A tryptophan in a loop of superoxide dismutase from Clostridia marked the site examined here, alongside helices bearing both nonpolar and charged side chains. A 73-residue minibinder directed at this site was mutated stepwise. All structures and outcomes described are model predictions, not experimental results.

Target sequence: MLDQHYPFTLPPLPCAYNALEPYIDTETMRIHHDIMFKKYVDNLNMILKDNPIYQDWSLHNLLAYSSDFEDLMETALKNNGGGVMNHYMYFDGMTPNKTEPSQNLRTAIIRDFGSMQRLCQVMKTVAISQFGSGYAWLMYDSTSKLRIVKTPNQDPPPLLILQPLLVIDVWEHAYFLQYEQQRDKYFDAWCNVIDWEKVSARYPAG

Starting binder sequence: SKSPKERYLEFMEAVEELQKNNSDEAFKKLVEDFFELMPELIKDGQSESLFKFLLEFFLETVFDFERKRRRRR

A model of the two together, with the target as the first chain:
């Protein structure tokens, strides 16, 4: 997805709508993917249709260099390009299958957080601390050190200095139907559906 | 009467129908469902962020409909 350019397409869900039950309800999966993610894809394509000089830019570069654009273009790319990337990473990072981190990723988690349990606790704290709508991210820097950041709304993370591994969507639309305002319970449920194989594949081997 | 969650689902179904069939009838249904939903969310004391999301989502959907309608004519 990040290496792709205009025209963008809505990626299929990696699993059936009901595959993440009971952790994420079927109706949320359908609405979130088929209606909301689709809208961001369609809007991004509309913006780029009207701006042909950016059609050959990868999604990564559109978002990483968005601050170099004029104010109206920057806002449009953050909202819609960010929406595309953030939702892609969220859905692609989930699976009904039980998965484990690779040895390399597990070593990095122990090095940088002390344990898997500590990593999850820090990420939960960050996810709950995101005021209003947004995302919590696991990323890595140029020295392969793991970092946790949060981003508001559909803003992309700082892609020039950090590379994304895993994200949780903490917009209320991601959990309202099943969990209402209980973001903490949603986070705990989401931990059961993380695709650690995909996260490991995104982390450098050494 | 319908719960806020039931009205939320009806609104989202109306959005989906408008995306598939950009007709005046689908648009009228979407507008009706939005104005039935939003007072119930306010009365129920739902979060400001859910309200802002739905309002922005609705306005963008209206703009998309108007743009597509012009292309049909």
């Amino acid at each position: 997805m990040l290496d792709q350019h205009y025209p963008f397409t809505l990626p299929p869900l990696p699993c059936a709508y009901n595959a993440l039950e009971p952790y994420i309800d079927t109706e949320t999966m359908r609405i979130h993917h088929d209606i909301m993610f689709k809208k961001y894809v369609d809007n991004l394509n509309m913006i780029l249709k009207d701006n042909p000089i950016y059609q050959d830019w990868s999604l990564h570069n559109l978002l990483a260099y968005s601050s170099d654009f004029e104010d109206l273009m920057e806002t449009a790319l953050k909202n819609n390009g960010g929406g595309v990337m953030n939702h892609y990473m969220y859905f692609d990072g989930m699976t009904p299958n039980k998965t484990e981190p690779s040895q390399n990723l597990r070593t990095a988690i122990i090095r940088d957080f002390g344990s898997m349990q500590r990593l999850c606790q820090v990420m939960k704290t960050v996810a709950i601390s995101q005021f209003g709508s947004g995302y919590a991210w696991l990323m890595y820097d140029s020295t392969s050190k793991l970092r946790i950041v949060k981003t508001p709304n559909q803003d992309p993370p700082p892609l020039l200095i950090l590379q994304p591994l895993l994200v949780i969507d903490v917009w209320e639309h991601a959990y309202f139907l099943q969990y209402e305002q209980q973001r903490d319970k949603y986070f705990d449920a989401w931990c059961n559906v993380i695709d650690w194989e995909k996260v490991s594949a995104r982390y450098p081997a050494g | 009467s319908k719960s806020p969650k039931e009205r939320y689902l009806e609104f989202m179904e109306a959005v989906e129908e408008l995306q598939k069939n950009n007709s005046d009838e689908a648009f009228k249904k979407l507008v009706e469902d939005f104005f039935e939903l939003m007072p119930e969310l306010i009365k129920d004391g739902q979060s400001e962020s859910l309200f802002k999301f739905l309002l922005e989502f609705f306005l963008e959907t209206v703009f998309d409909f108007e743009r597509k309608r012009r292309r049909r004519r």

The first mutant combined Y8I and R71I. Binder Tyr8, in helix 1, had rested against target Leu177, and Arg71, in helix 3, had lain near the like-charged target Lys49. Versus the starting design, this mutant was probably a far weaker binder. Ile8 touched target Phe176 and Leu177, Ile71 made no lasting contact, and binder Lys5 lost Phe176. Losing the aromatic ring may have outweighed any relief of charge repulsion.

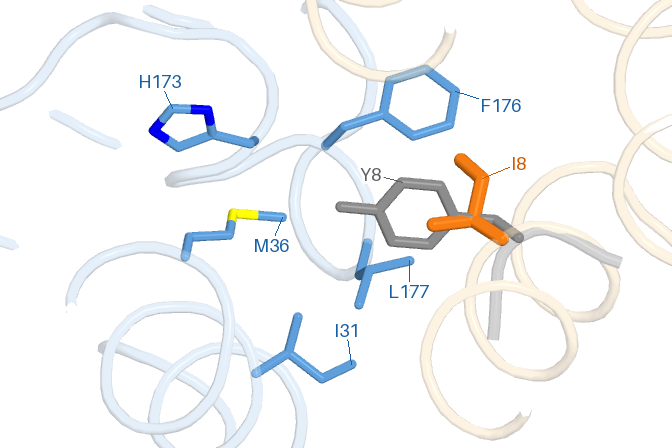
Y8I near target Phe176 and Leu177, with the old side chain gray, the new one orange and target residues blue. The close-ups each come from a single predicted structure, whose polar contacts are dashed; a bond that most other predictions lack is treated as absent in the text.

Y8F changed the same tyrosine, now together with D64F, which removed a helix 3 salt bridge to target Lys39. The pair was likely a wash and was not kept. Phe8 contacted target Met36 and Leu177, Phe64 reached Asn43, Met46 and Ile47, and binder Arg67 paired with target Asp50. The tyrosine hydroxyl appeared dispensable, although gains and losses could have cancelled.

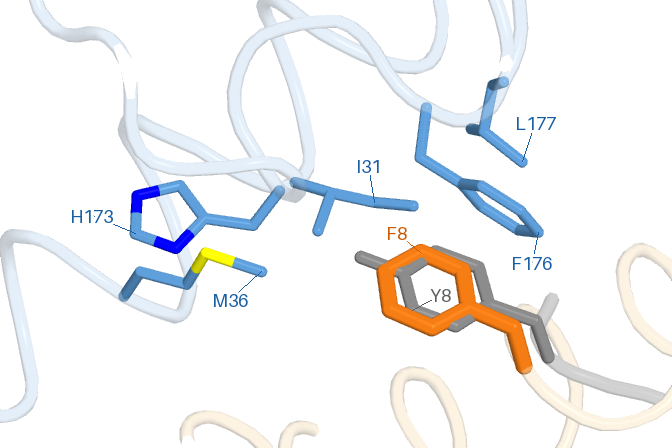
Y8F near target Met36, Phe176 and Leu177.

The next mutant carried K5G and F57L. In helix 1, Lys5 had lain along target Phe176, Leu177 and Glu180, hydrogen-bonding to the Leu177 backbone and forming a salt bridge with Glu180. In helix 3, Phe57 had covered target Ile35 and Lys39. Predicted binding was much lower. Gly5 only grazed Leu177, and Leu57 retained Lys39 alone, so either smaller residue could have been responsible.

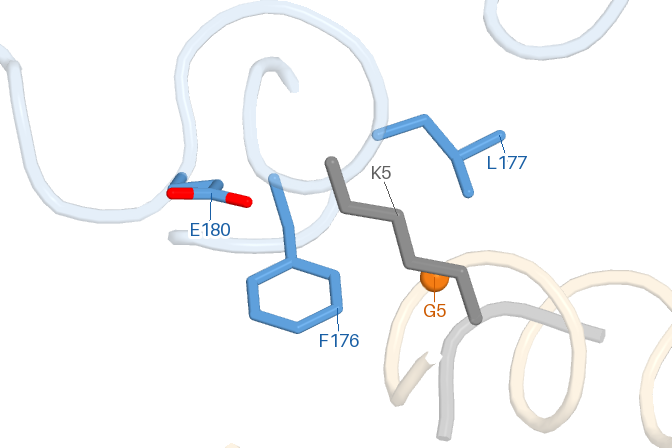
K5G beside target Phe176, Leu177 and Glu180.

M12K replaced a helix 1 methionine that touched target Ile31 and Met36, while S47R replaced a loop serine hydrogen-bonded to target Glu172. The change was predicted to destabilize binding. The binder adopted a different pose, with Lys12 bonding to the target Leu177 backbone and Arg47 forming a salt bridge with Glu172. A charge at position 12 probably suited the nonpolar patch poorly, though its effect was not isolated.

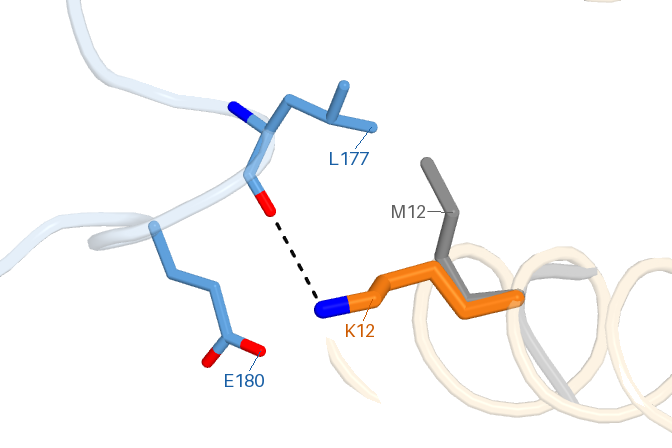
M12K near target Leu177 and Glu180, with the old binder laid onto the new pose.

L50M altered a helix 3 leucine that contacted target Glu172 and Phe176 and made a backbone hydrogen bond to Glu172. The modelled hold on the target was essentially unchanged, and leucine was retained. Met50 touched both residues without the hydrogen bond, suggesting that a similarly sized nonpolar side chain sufficed.

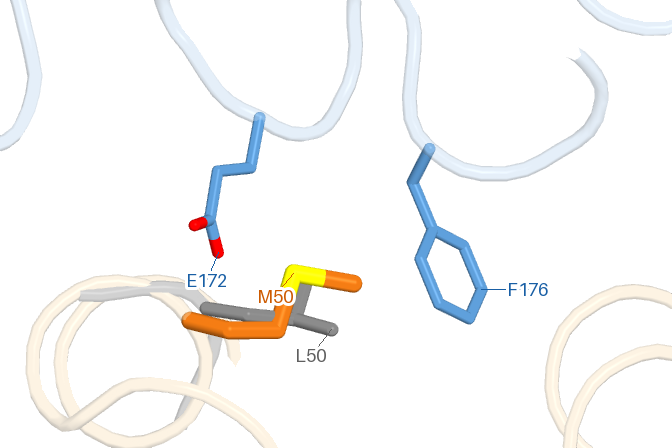
L50M beside target Glu172 and Phe176.

M12R, at the methionine facing target Ile31 and Met36, came with Q19A, at a helix 1 glutamine that brushed target Asp34, Ile35, Lys38 and Lys39. Against the best design so far, still the original, this mutant probably bound far more weakly. It could not be placed reliably on the target. The result again suggested that positive charge was unwelcome at position 12, although Q19A may have contributed.

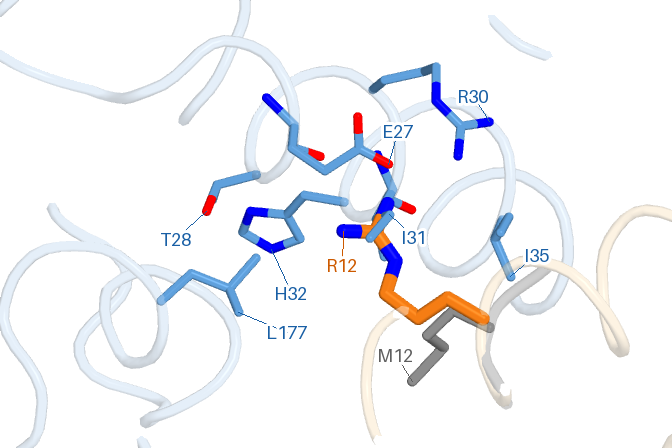
M12R laid onto the earlier design's pose, near target Glu27, Ile31, Ile35 and Leu177.

R67N shortened a helix 3 side chain that leaned on target Met46. It likely made little difference and was not adopted. Asn67 scarcely reached Met46, implying that this contact contributed little.

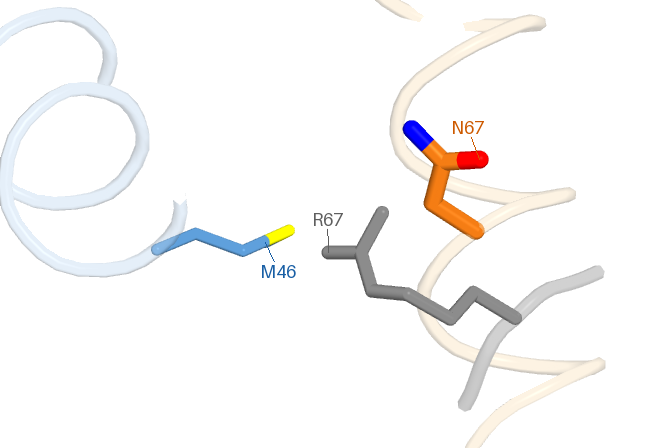
R67N beside target Met46.

L9Y and L50E replaced two leucines, one in helix 1 against target Leu177 and the other against target Glu172 and Phe176. Computed binding fell sharply, and no dependable pose emerged. A carboxylate beside Glu172 would plausibly be repelled where leucine and methionine were tolerated, but the bulkier Tyr9 might also have interfered.

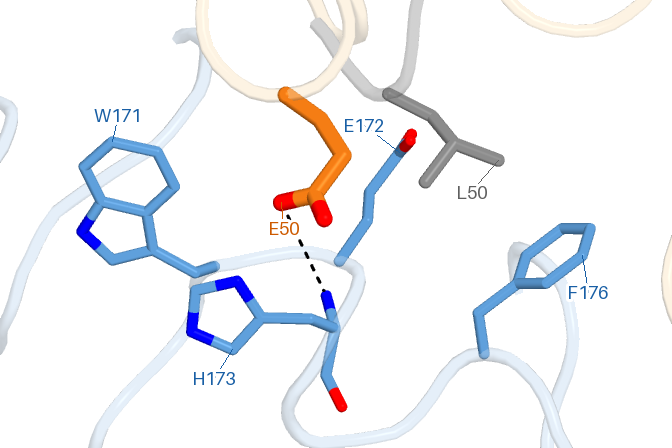
L50E near target Trp171, Glu172, His173 and Phe176.

T61A trimmed a helix 3 threonine in only marginal contact with target Lys39. The predicted effect on binding was destabilizing. Ala61 had no persistent target partner, but so small a change in contacts did not explain the loss.

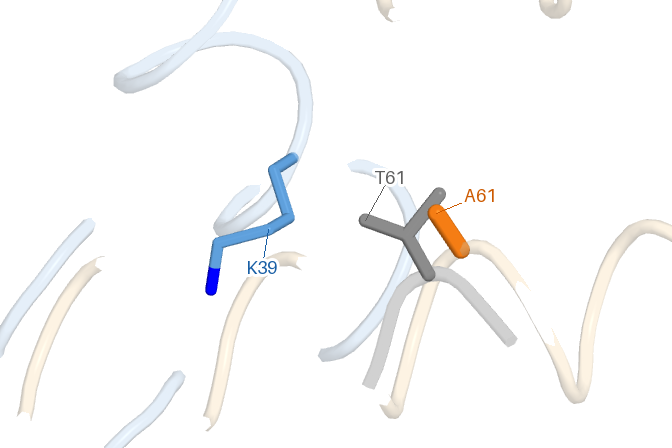
T61A near target Lys39.

E13Q and E60K removed two acidic groups. Glu13, in helix 1, had sat near the like-charged target Glu27, and Glu60, in helix 3, had lightly touched target Lys39 and Asn43. The binder's modelled hold loosened. Gln13 made no regular contact, while Lys60 stayed just within reach of Lys39. Repulsion between the lysines may have outweighed any benefit of neutralizing position 13.

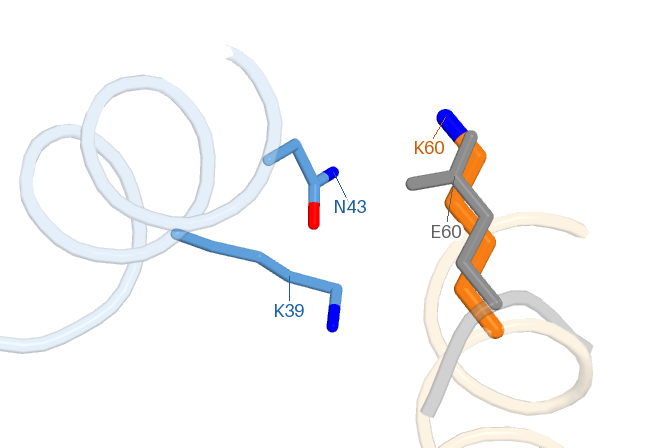
E60K near target Lys39 and Asn43.

F63S replaced a helix 3 phenylalanine that had no consistent contact with the target. The mutant was probably about as good a binder as the best design so far and was set aside. Ser63 also stayed clear of the target, which likely accounted for the tolerance.

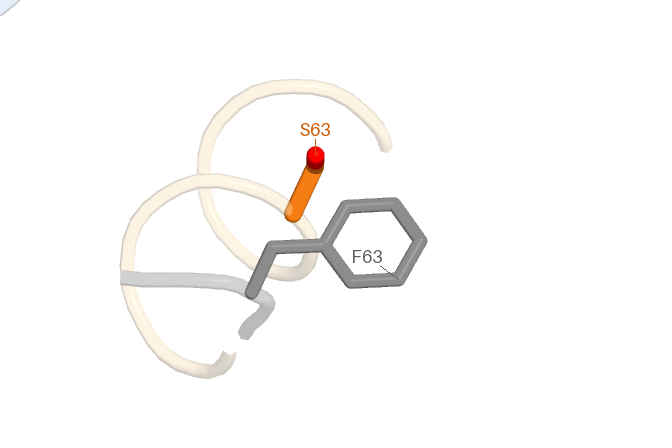
F63S, with no target residue close enough to be drawn.

Y8M changed only the tyrosine next to target Leu177. It was likely a major setback, and the binder's placement became uncertain. Together with the isoleucine and phenylalanine mutants, this suggested that position 8 needed the shape of an aromatic ring and that nonpolar character alone was insufficient.

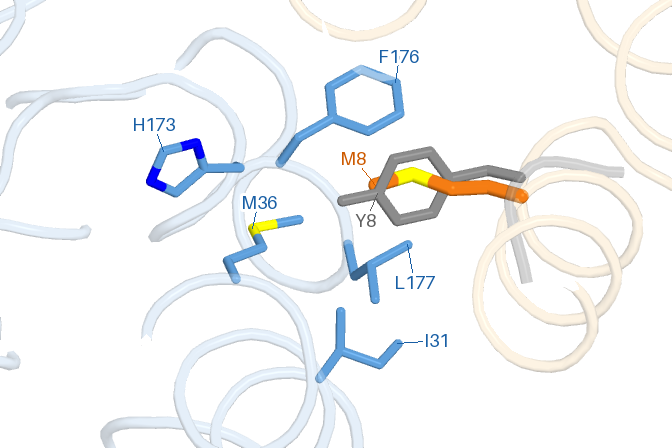
Y8M near target Met36, His173, Phe176 and Leu177.

E16M was paired with E60R. Glu16, in helix 1, had formed a salt bridge with target Arg30, touched Ile35 and lain near Asp34, while Glu60 had skirted target Lys39 and Asn43. Expected binding was far lower. Met16 lay against target Arg30, Ile31 and Ile35, and Arg60 grazed Lys39, Asn43 and Asn80. The lost salt bridge and another positive charge near Lys39 were both plausible causes.

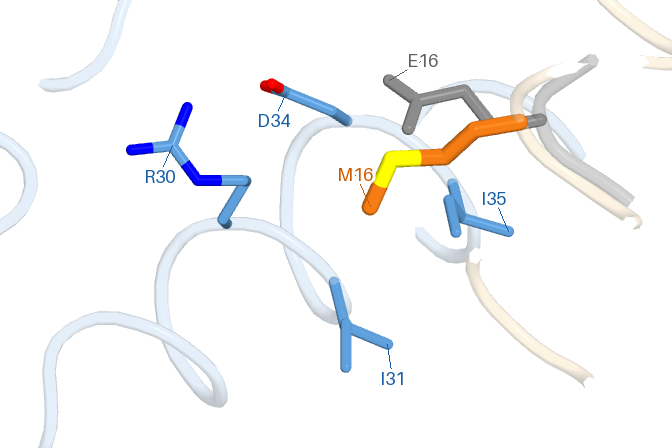
E16M beside target Arg30, Ile31, Asp34 and Ile35.

M12F put an aromatic ring in place of the methionine contacting target Ile31 and Met36. The predicted hold tightened, and this mutant became the best design so far. Phe12 kept both partners and added target Ile35, which binder Val15 ceased to touch, and binder Glu60 gained a hydrogen bond to target Asn43. The ring probably covered the nonpolar patch more fully than methionine, without the charge of lysine or arginine.

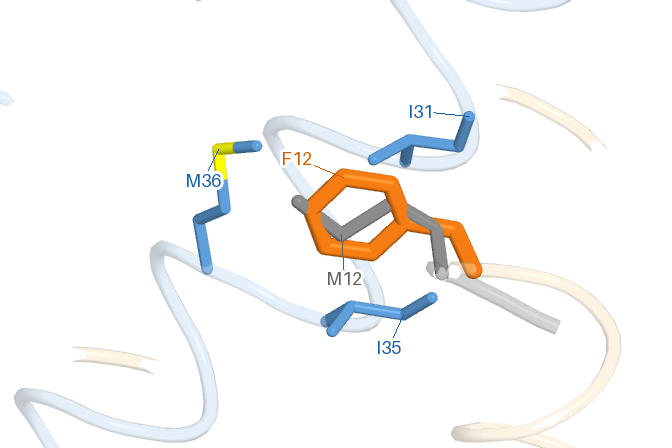
M12F beside target Ile31, Ile35 and Met36.

L9I and S49E were then added to the M12F design. There, Leu9 touched target Glu27 and Leu177, and Ser49, in helix 3, hydrogen-bonded to target Ser133 and Glu172. The pair was predicted to stabilize binding, and both mutations were carried forward. Ile9 added target Ile31 to its contacts, Glu49 met Gly132 and bonded to Ser133 but not Glu172, and binder Val15 regained Ile35. A closer fit at Ile31, a longer reach along the target loop, or both may have helped.

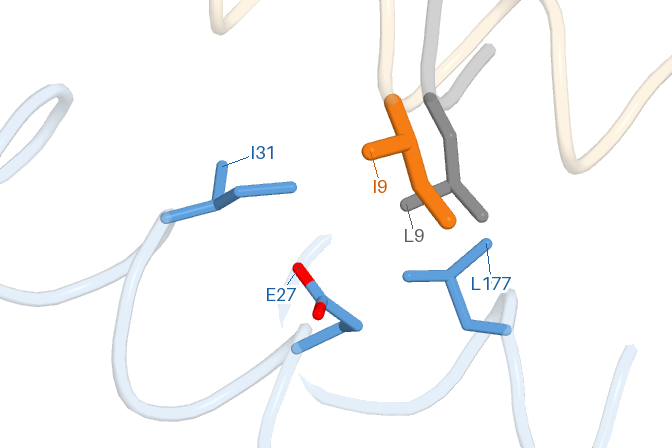
L9I beside target Glu27, Ile31 and Leu177.

F53G and F57V removed two rings from helix 3 of that design. Phe53 had nestled against target Met36, Trp171 and His173, and Phe57 against Ile35, Met36 and Lys39. Relative to the best design so far, this was probably a much weaker binder. Gly53 made only glancing contacts, Val57 kept just Met36, and binder Glu60 no longer lay against Lys39. Lost nonpolar burial was the likely cause, perhaps compounded by glycine weakening the helix.

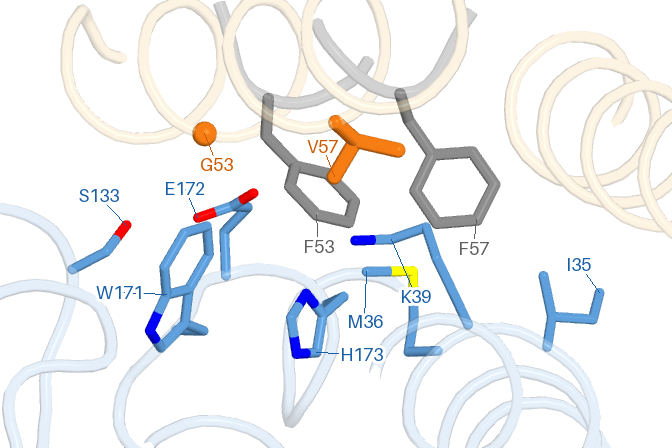
F53G and F57V near target Ile35, Met36, Lys39, Trp171 and His173.

The best design overall carried L9I, M12F and S49E. It had a confidently modelled interface and was predicted to bind far better than the starting design.

Final binder sequence: SKSPKERYIEFFEAVEELQKNNSDEAFKKLVEDFFELMPELIKDGQSEELFKFLLEFFLETVFDFERKRRRRR

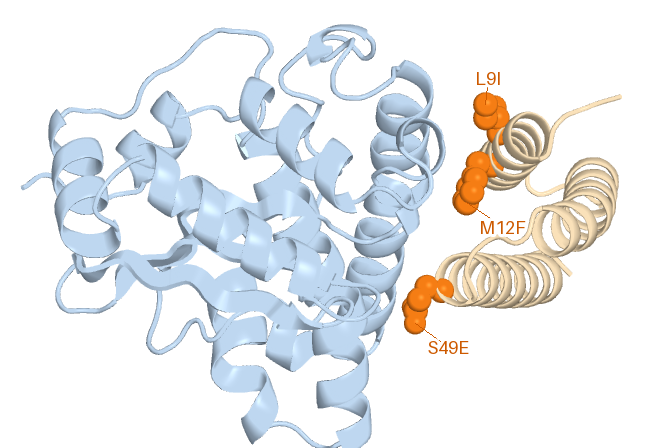
The final complex, with the target pale blue, the binder pale orange and the side chains changed by L9I, M12F and S49E as orange spheres.

Overall, the predictions favored a binder that covered target Ile31, Ile35, Met36, Trp171, Phe176 and Leu177 with well-shaped nonpolar side chains. On binder helix 1, this meant an aromatic residue at position 8 and phenylalanine at 12, both supported by single mutations. On helix 3, it meant leucine or methionine at 50 and, judging from double mutants, phenylalanines at 53 and 57. Ile9 and Glu49 were favored as a pair. Around this core, the predictions supported keeping Thr61 and, less directly, Lys5 facing target Glu180, Glu16 near target Ile35 and Glu60 facing target Lys39, whereas binder positions 63 and 67 tolerated smaller polar residues. They disfavored designs that removed the interface rings, placed positive charge at binder position 12 or 60, or put an acid at 50, although each of those charge changes was tested only alongside a second mutation.